# Designing a minibinder against a helical face of FliJ

An exposed helix poses an awkward chemical problem: its hydrophobic side chains lie among charged and polar ones, and a binder must cover the former without leaving the latter stripped of water or partners. Here that surface belonged to the flagellar protein FliJ from Methylobacteriaceae, and the partner was a 76-residue minibinder. All structures and binding outcomes were predictions from modeled interfaces, not measurements.

Target sequence: MGSTLKDELRRTFALATLRQQAGTLRNGRHWSQVDALMARSRTLREREGQLFAERYDSRVEAARRRLLDEAAVPERALRPRWAGHDRFDEAGLLRQARREVQAGHERRLGRIMEAEARALTEIVRQAGWQNDLQGQARDAFAREAGPASLAGPVRKSGPTRG

Starting binder: GSELLLYFLFNYKRKMAGSESPVLRDVVNFASDNAERIIRRHPDVSDEEEEEAKELIREFFEQVKKNDEEAQRRRR

The predicted pose of the binder on its target:
């Protein structure tokens, strides 16, 4: 299950709209909460990016080794009889390992963004902001998961879940 | 494929420059930076996906501009 271009754009635009709504709050306490939340979320995303860059090669090698182990007996038995295809098979495993590592990175970023969206939604709700903007953000995240979601009571009657 | 989406995105970002509130400026920068990263990760988009993305970009920038104008009106 990978995120589509459309789903990712909806998610980031929904979060940006929440940032806008939070940025117009009149109460200094809520504004301080928003500032702290956004700074923490940025730090978490920056740290995830740094770890991804630092650990990419080792994570790819670990994933490649795991994939090889899942096929280990046939591959070891196949080397003498399949000599003409060894390079192709290895390249395919490497590509798959890279895809898995990239997908893990994107899942971790997604979780950070989801947590930020939930926290911003709560701050805005406490401040009594207009329901329309909150509904748009919840709908965008809920559509990511398809029908009926266990993500909590973000939607009460929508056709999709988050 | 993704180069046309980036061009479209940056045109909207440019249209917002110069007259926006500090809040809108932050929102536009945040959204544009994230959208750029997202688009670059999806280089093989179909024509249908490209048109859907263009619509999302247009709708977003128009909505946040409308929200900003409404917020400024409330302060008067």

The binder's second and third helices lay along the target's first, covering target L5, L9, F13 and A16. Target E8 and E106 offered negative charge at one end, with R19, Q20 and R26 toward the other. Each mutant was built on the best design so far, and its substitutions were carried forward only if it improved on that design.

## The loop and its flanking helices

In the N34D+H42R+F60V mutant, the binder's predicted hold on the target was weaker. Binder D34 and R42 gained salt bridges to target R45 and E8, respectively. However, binder F60 had covered target F13 and A16, and valine reached only F13. Lost hydrophobic coverage may have outweighed the new charge pairs.

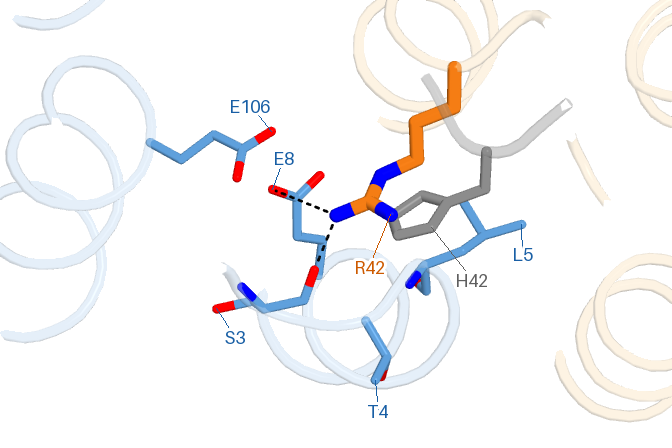
H42R, with the old side chain gray, the new one orange, and target S3, T4, L5, E8 and E106 blue. The close-ups each come from a single predicted structure, whose polar contacts are dashed; some don't hold up in repeat predictions, and the text doesn't count them.

The modeled affinity conferred by D26M+I39Y+V45K roughly equaled that of the starting design. Binder M26 traded a salt bridge with target R19 for nonpolar contact with R19 and M38. Binder position 39 still only grazed target L5, and position 45 still rested against it.

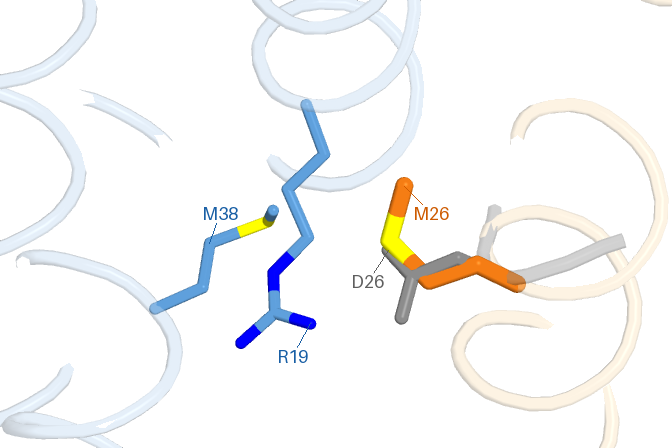
D26M beside target R19 and M38, with the old binder laid onto the new pose.

Adding F60Y+Q63N+N67I was predicted to make binding little different. Binder Y60 preserved the ring's contacts with target F13 and A16, and position 63 remained unengaged. Binder I67 gave up a hydrogen bond to target Q20 but lay against Q20 and Q21, perhaps an even exchange.

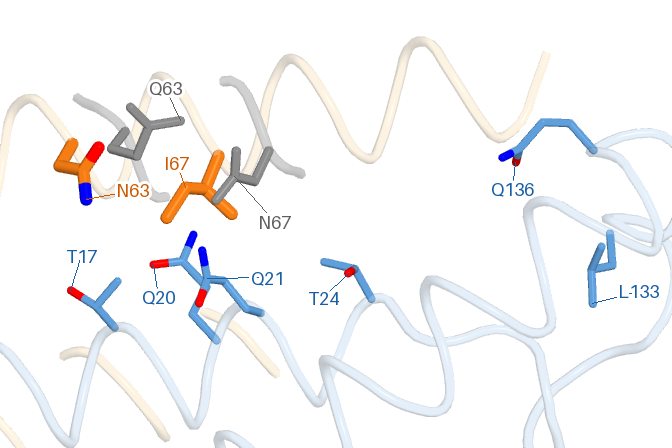
N67I and Q63N near target T17, Q20, Q21 and T24.

Grafting N34Q+H42K+V64I onto the starting design improved its predicted grip, making this the best design so far. Binder K42 replaced histidine's hydrogen bond to target E8 with a salt bridge and bonded to the backbone of target S3. Binder Q34 lost a hydrogen bond to target T12, while I64 kept valine's contacts with target Q20. Lysine was a plausible contributor, although arginine had made similar contacts in a mutant that fared worse.

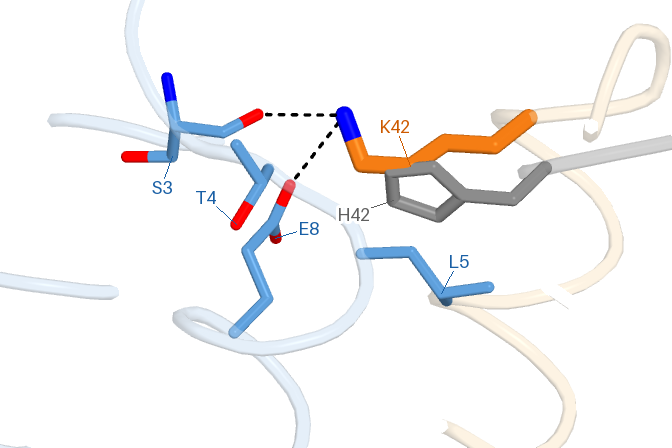
H42K among target S3, T4, L5 and E8.

## The central face and its edges

In the A35Y+E52D+F60A mutant, the computed hold was much weaker. Binder Y35 met target L9 and T12 instead of F13, A60 no longer reached target A16, and binder A31 and I57 lost target F13. A salt bridge from binder D52 to target K6 apparently could not compensate for the disturbed center.

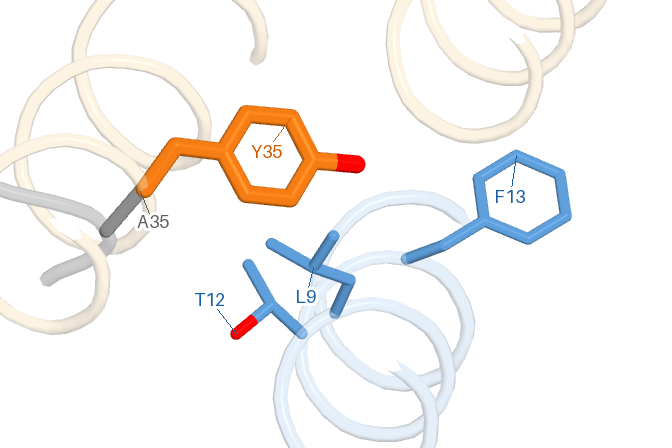
A35Y beside target L9, T12 and F13.

The predicted affinity conferred by F30Y+R41H+N67H trailed that of the best design so far. Binder Y30 and H67 kept their predecessors' contacts. Binder H41, however, exchanged salt bridges with target E8 and E106 for hydrogen bonds to Q102 and E106. A shorter, mostly neutral side chain probably suited this acidic patch less well.

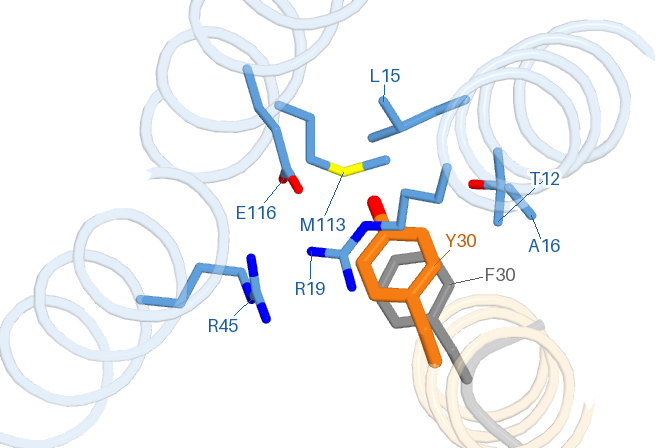
F30Y near target L15, A16 and R19.

Adding L24K+V27Q+L56N was expected to make binding far weaker. The mutant could not be placed reliably on the target, so its contacts were unknown. Previously, binder V27 had touched target A16 and Q20, binder L56 had covered target K6, R10 and F13, and binder L24 had skimmed target Q20. Making all three polar may have undermined the interface or the fold.

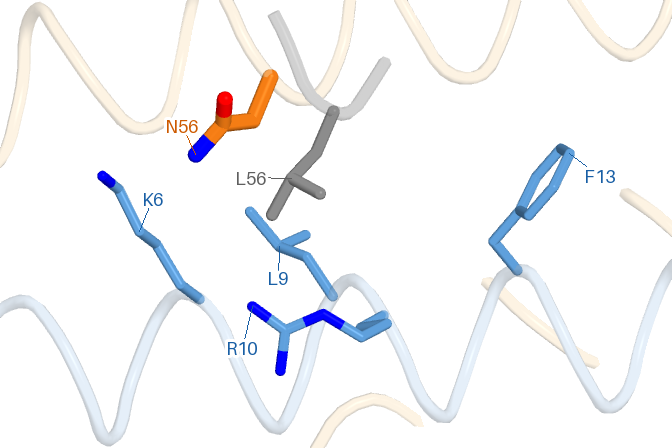
L56N with target K6, L9, R10 and F13.

Grafting I38Y+E52D+D68T onto the best design so far loosened its modeled grip. Binder Y38 kept target E8 but lost L9, and binder V45 and A53 parted from target L5. Binder D52 paired with target K6, and T68 hydrogen-bonded to target Q20, but these polar gains seemingly did not repay the hydrophobic losses.

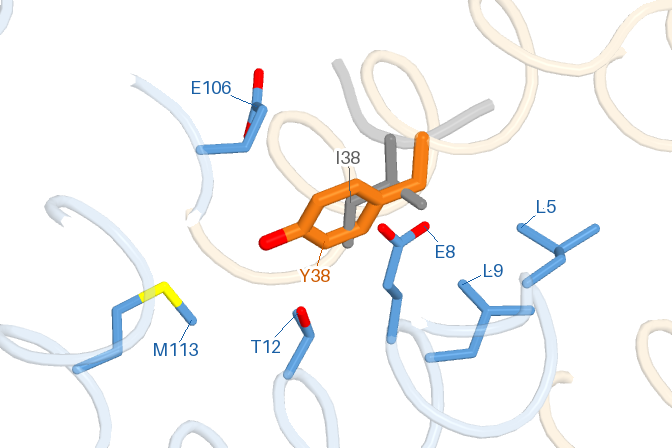
I38Y near target L5, E8, L9 and T12.

In the I38V+S46T+L56I mutant, the predicted hold was stronger, and all three substitutions were carried forward. Binder V38 still met target E8 and L9, I56 still met target K6, R10 and F13, and T46 stayed off the interface. Elsewhere, binder K42 gained a salt bridge to target E106. Subtle changes of shape may have improved the seating, though no substitution was tested alone.

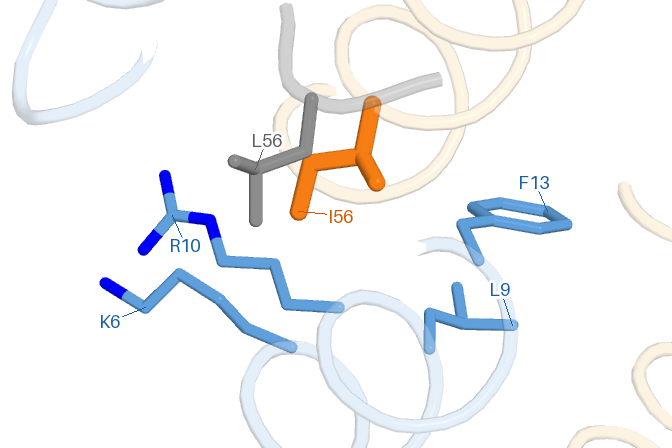
L56I beside target K6, L9, R10 and F13.

The computed affinity conferred by F30R+N67Y+R75K fell far below that of the best design so far. Binder F30 had spanned target L15, A16 and R19, whereas arginine touched target M38 instead. Binder Y67 abandoned target Q20 for T17 and L133, and K75 kept a positive charge near target R26. Losing both the aromatic cover and the Q20 hydrogen bond was a likely cause.

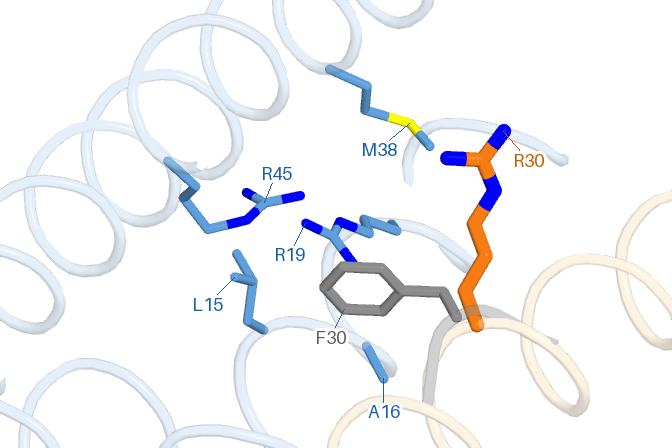
F30R with target L15, A16, R19 and M38.

## The acidic patch and its surroundings

Adding K42Y+I56D+R75D was predicted to make binding much weaker. Binder Y42 hydrogen-bonded to target S3 and E8 but lacked lysine's salt bridges. Binder D56 paired with target R10 while losing K6 and F13. Removing the like-charge encounter between binder R75 and target R26 was evidently insufficient compensation.

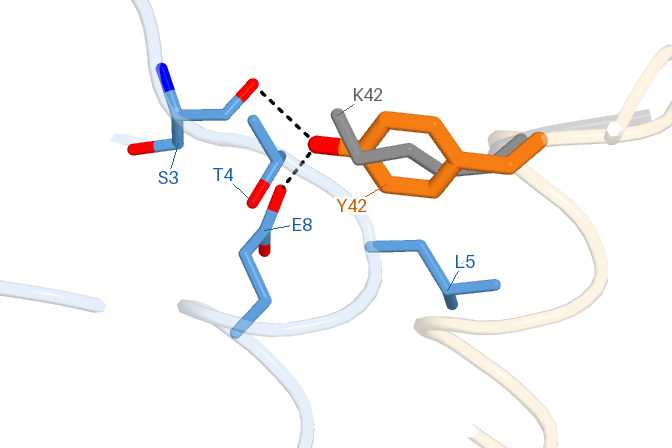
K42Y near target S3, T4, L5 and E8, with the old binder superimposed on the new pose.

Grafting Q34M+E59N+A71L onto the best design so far left its predicted grip essentially unchanged. Binder M34 kept target M113 and added T12 and R45, L71 settled against target T24, and position 59 remained unengaged. The extra contact brought no clear benefit, and the substitutions were not kept.

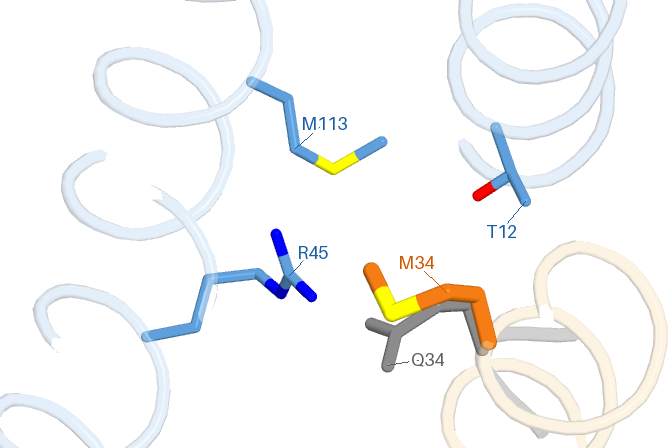
Q34M among target T12, R45 and M113.

In the K42Q+E59K+F60Y mutant, the modeled hold was far weaker. Binder Q42 retained only the contact with target L5, and binder R41 lost its bridge to target E106. Binder Y60 kept target F13 but exchanged A16 for R10, while K59 found no lasting partner. Since F60Y had been tolerated earlier, the lost charge pairs were the likelier explanation.

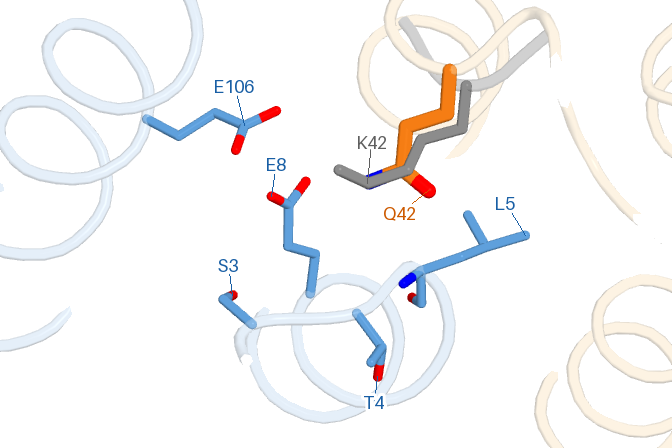
K42Q with target S3, T4, L5, E8 and E106.

The expected affinity conferred by Q34E+K42F+E55Q trailed that of the best design so far. Binder F42 lay against target T4, L5 and E8, but its ring could supply neither salt bridges nor lysine's hydrogen bond, probably a costly trade. Binder E34 also lost target M113, while position 55 stayed clear of the target.

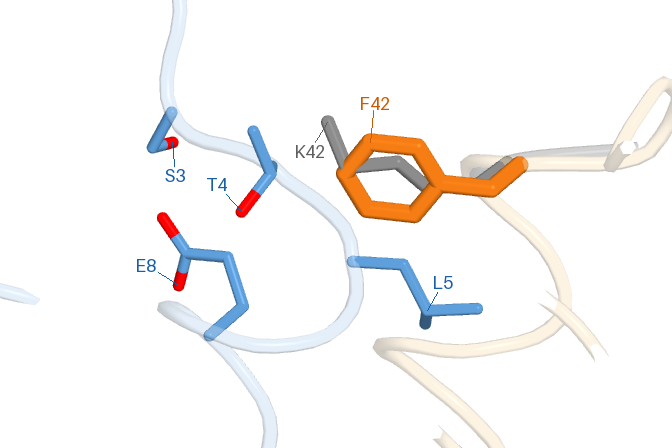
K42F beside target S3, T4, L5 and E8, with the old binder overlaid on the new pose.

## The polar end and the face behind it

Adding L4A+Y12K+V23N was predicted to make binding tighter, and this became the best design so far. Binder V23 had simply rested against target Q20 and G23; asparagine kept G23 and hydrogen-bonded to the Q20 backbone. Target R26 gained a salt bridge with binder D26 and no longer lay near binder R75. Better polar matching may explain the gain, although binder positions 4 and 12, both off the interface, could have acted indirectly.

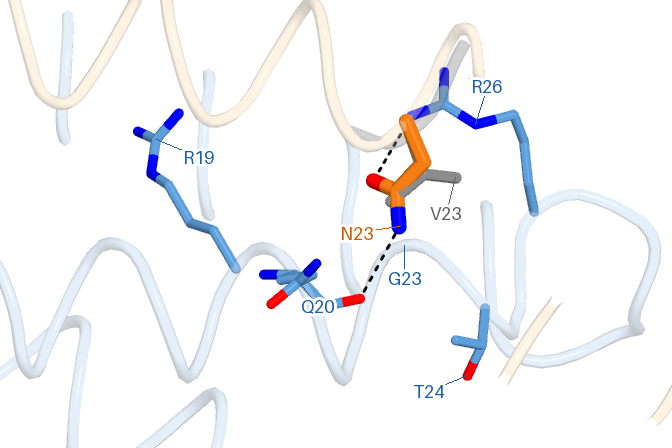
V23N near target R19, Q20, G23, T24 and R26.

Grafting N23Y+D26Y+I56Y onto that design greatly loosened its computed grip. Binder Y23 bonded to the backbone of target R19 instead of Q20. Binder Y26 reached target R19 and M38 but forfeited the R26 salt bridge, and binder Y56 exchanged target K6 for L9. The bulky rings perhaps fitted poorly despite finding partners.

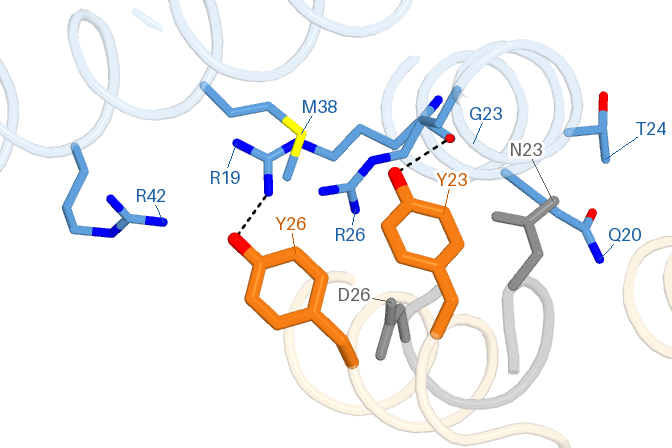
N23Y and D26Y with target R19, Q20, G23, R26 and M38.

In the F30M+I39T+R41K mutant, the predicted hold was much weaker. Binder M30 retained target R19 but lost L15 and A16, and T39 remained marginal. Binder K41 only brushed target E106, without arginine's salt bridges, and binder K42 also lost its bridge to E106. Preserving hydrophobicity or charge was apparently not enough when shape changed.

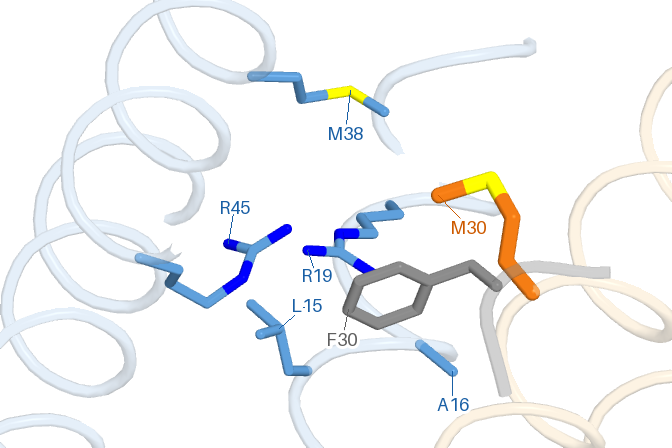
F30M near target L15, A16 and R19.

The modeled affinity conferred by N23Y+A31M+F60W lagged far behind that of the best design so far. Binder M31 moved from target F13 to A16, while W60 kept target F13 but exchanged A16 for T12, suggesting crowding. Binder Y23 bonded to the target backbone at R19 and G23 instead of Q20. Salt bridges from binder D26 to target R26 and from binder K42 to target E106 disappeared.

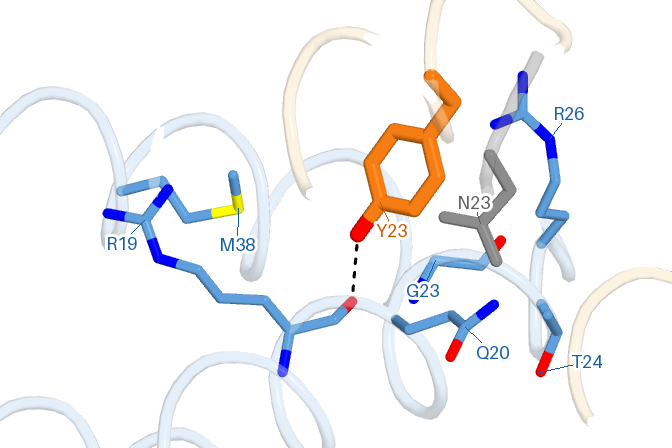
N23Y beside target R19, Q20, G23 and R26.

Adding N23L+K42H+I56L was expected to make binding far weaker. Binder L23 touched target Q20, G23 and T24 without the backbone hydrogen bond. Binder H42 hydrogen-bonded to target E8 in place of lysine's salt bridges, and L56 lost target F13. Each substitution altered a position changed in an earlier improvement, so the damage may have been shared.

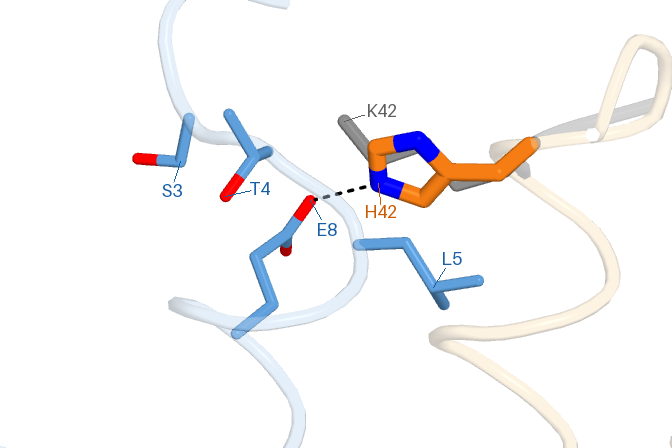
K42H near target S3, T4, L5 and E8, with the old binder laid onto the new pose.

## The whole interface

The best design overall combined N34Q+H42K+V64I, I38V+S46T+L56I and L4A+Y12K+V23N, and was predicted to bind far better than the start, with a confidently modeled interface.

Final binder: GSEALLYFLFNKKRKMAGSESPNLRDVVNFASDQAERVIRRKPDVTDEEEEEAKEIIREFFEQIKKNDEEAQRRRR

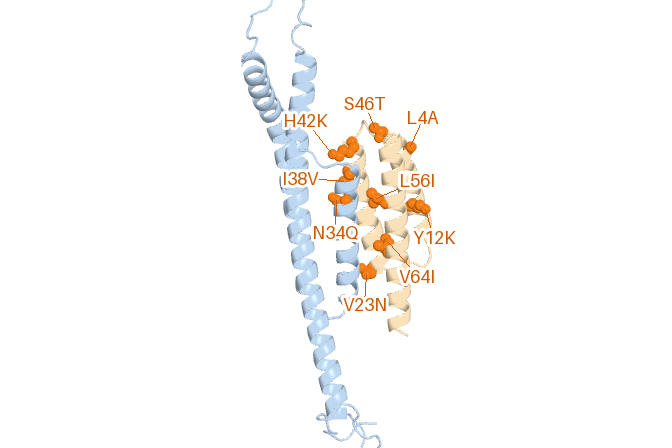
The final complex, with the target pale blue, the binder pale orange, and side chains that differ from the start as orange spheres.

Because substitutions came in groups, the preferences of individual positions remained inferences. At the center, the predictions favored phenylalanine at binder positions 30 and 60, together covering target F13, L15 and A16, with small alanines at binder 31 and 35 and aliphatic side chains at 38, 56 and 57. Tyrosine at binder 60 was tolerated in one setting.

At the acidic end, they favored binder R41 and K42 opposite target E8 and E106. At the polar end, they favored binder N23 and N67 hydrogen-bonding to target Q20, with binder D26 facing target R26.

The predictions argued against removing the positive charges at binder 41 and 42, swapping R41 for lysine, losing the rings at 30 or 60, making 56 polar, or adding bulk at 23, 31, 35, 38 or 56. New salt bridges elsewhere did not rescue mutants that had lost hydrophobic coverage. The favored binder kept a closely fitted nonpolar center and matched the target's polar groups at both ends.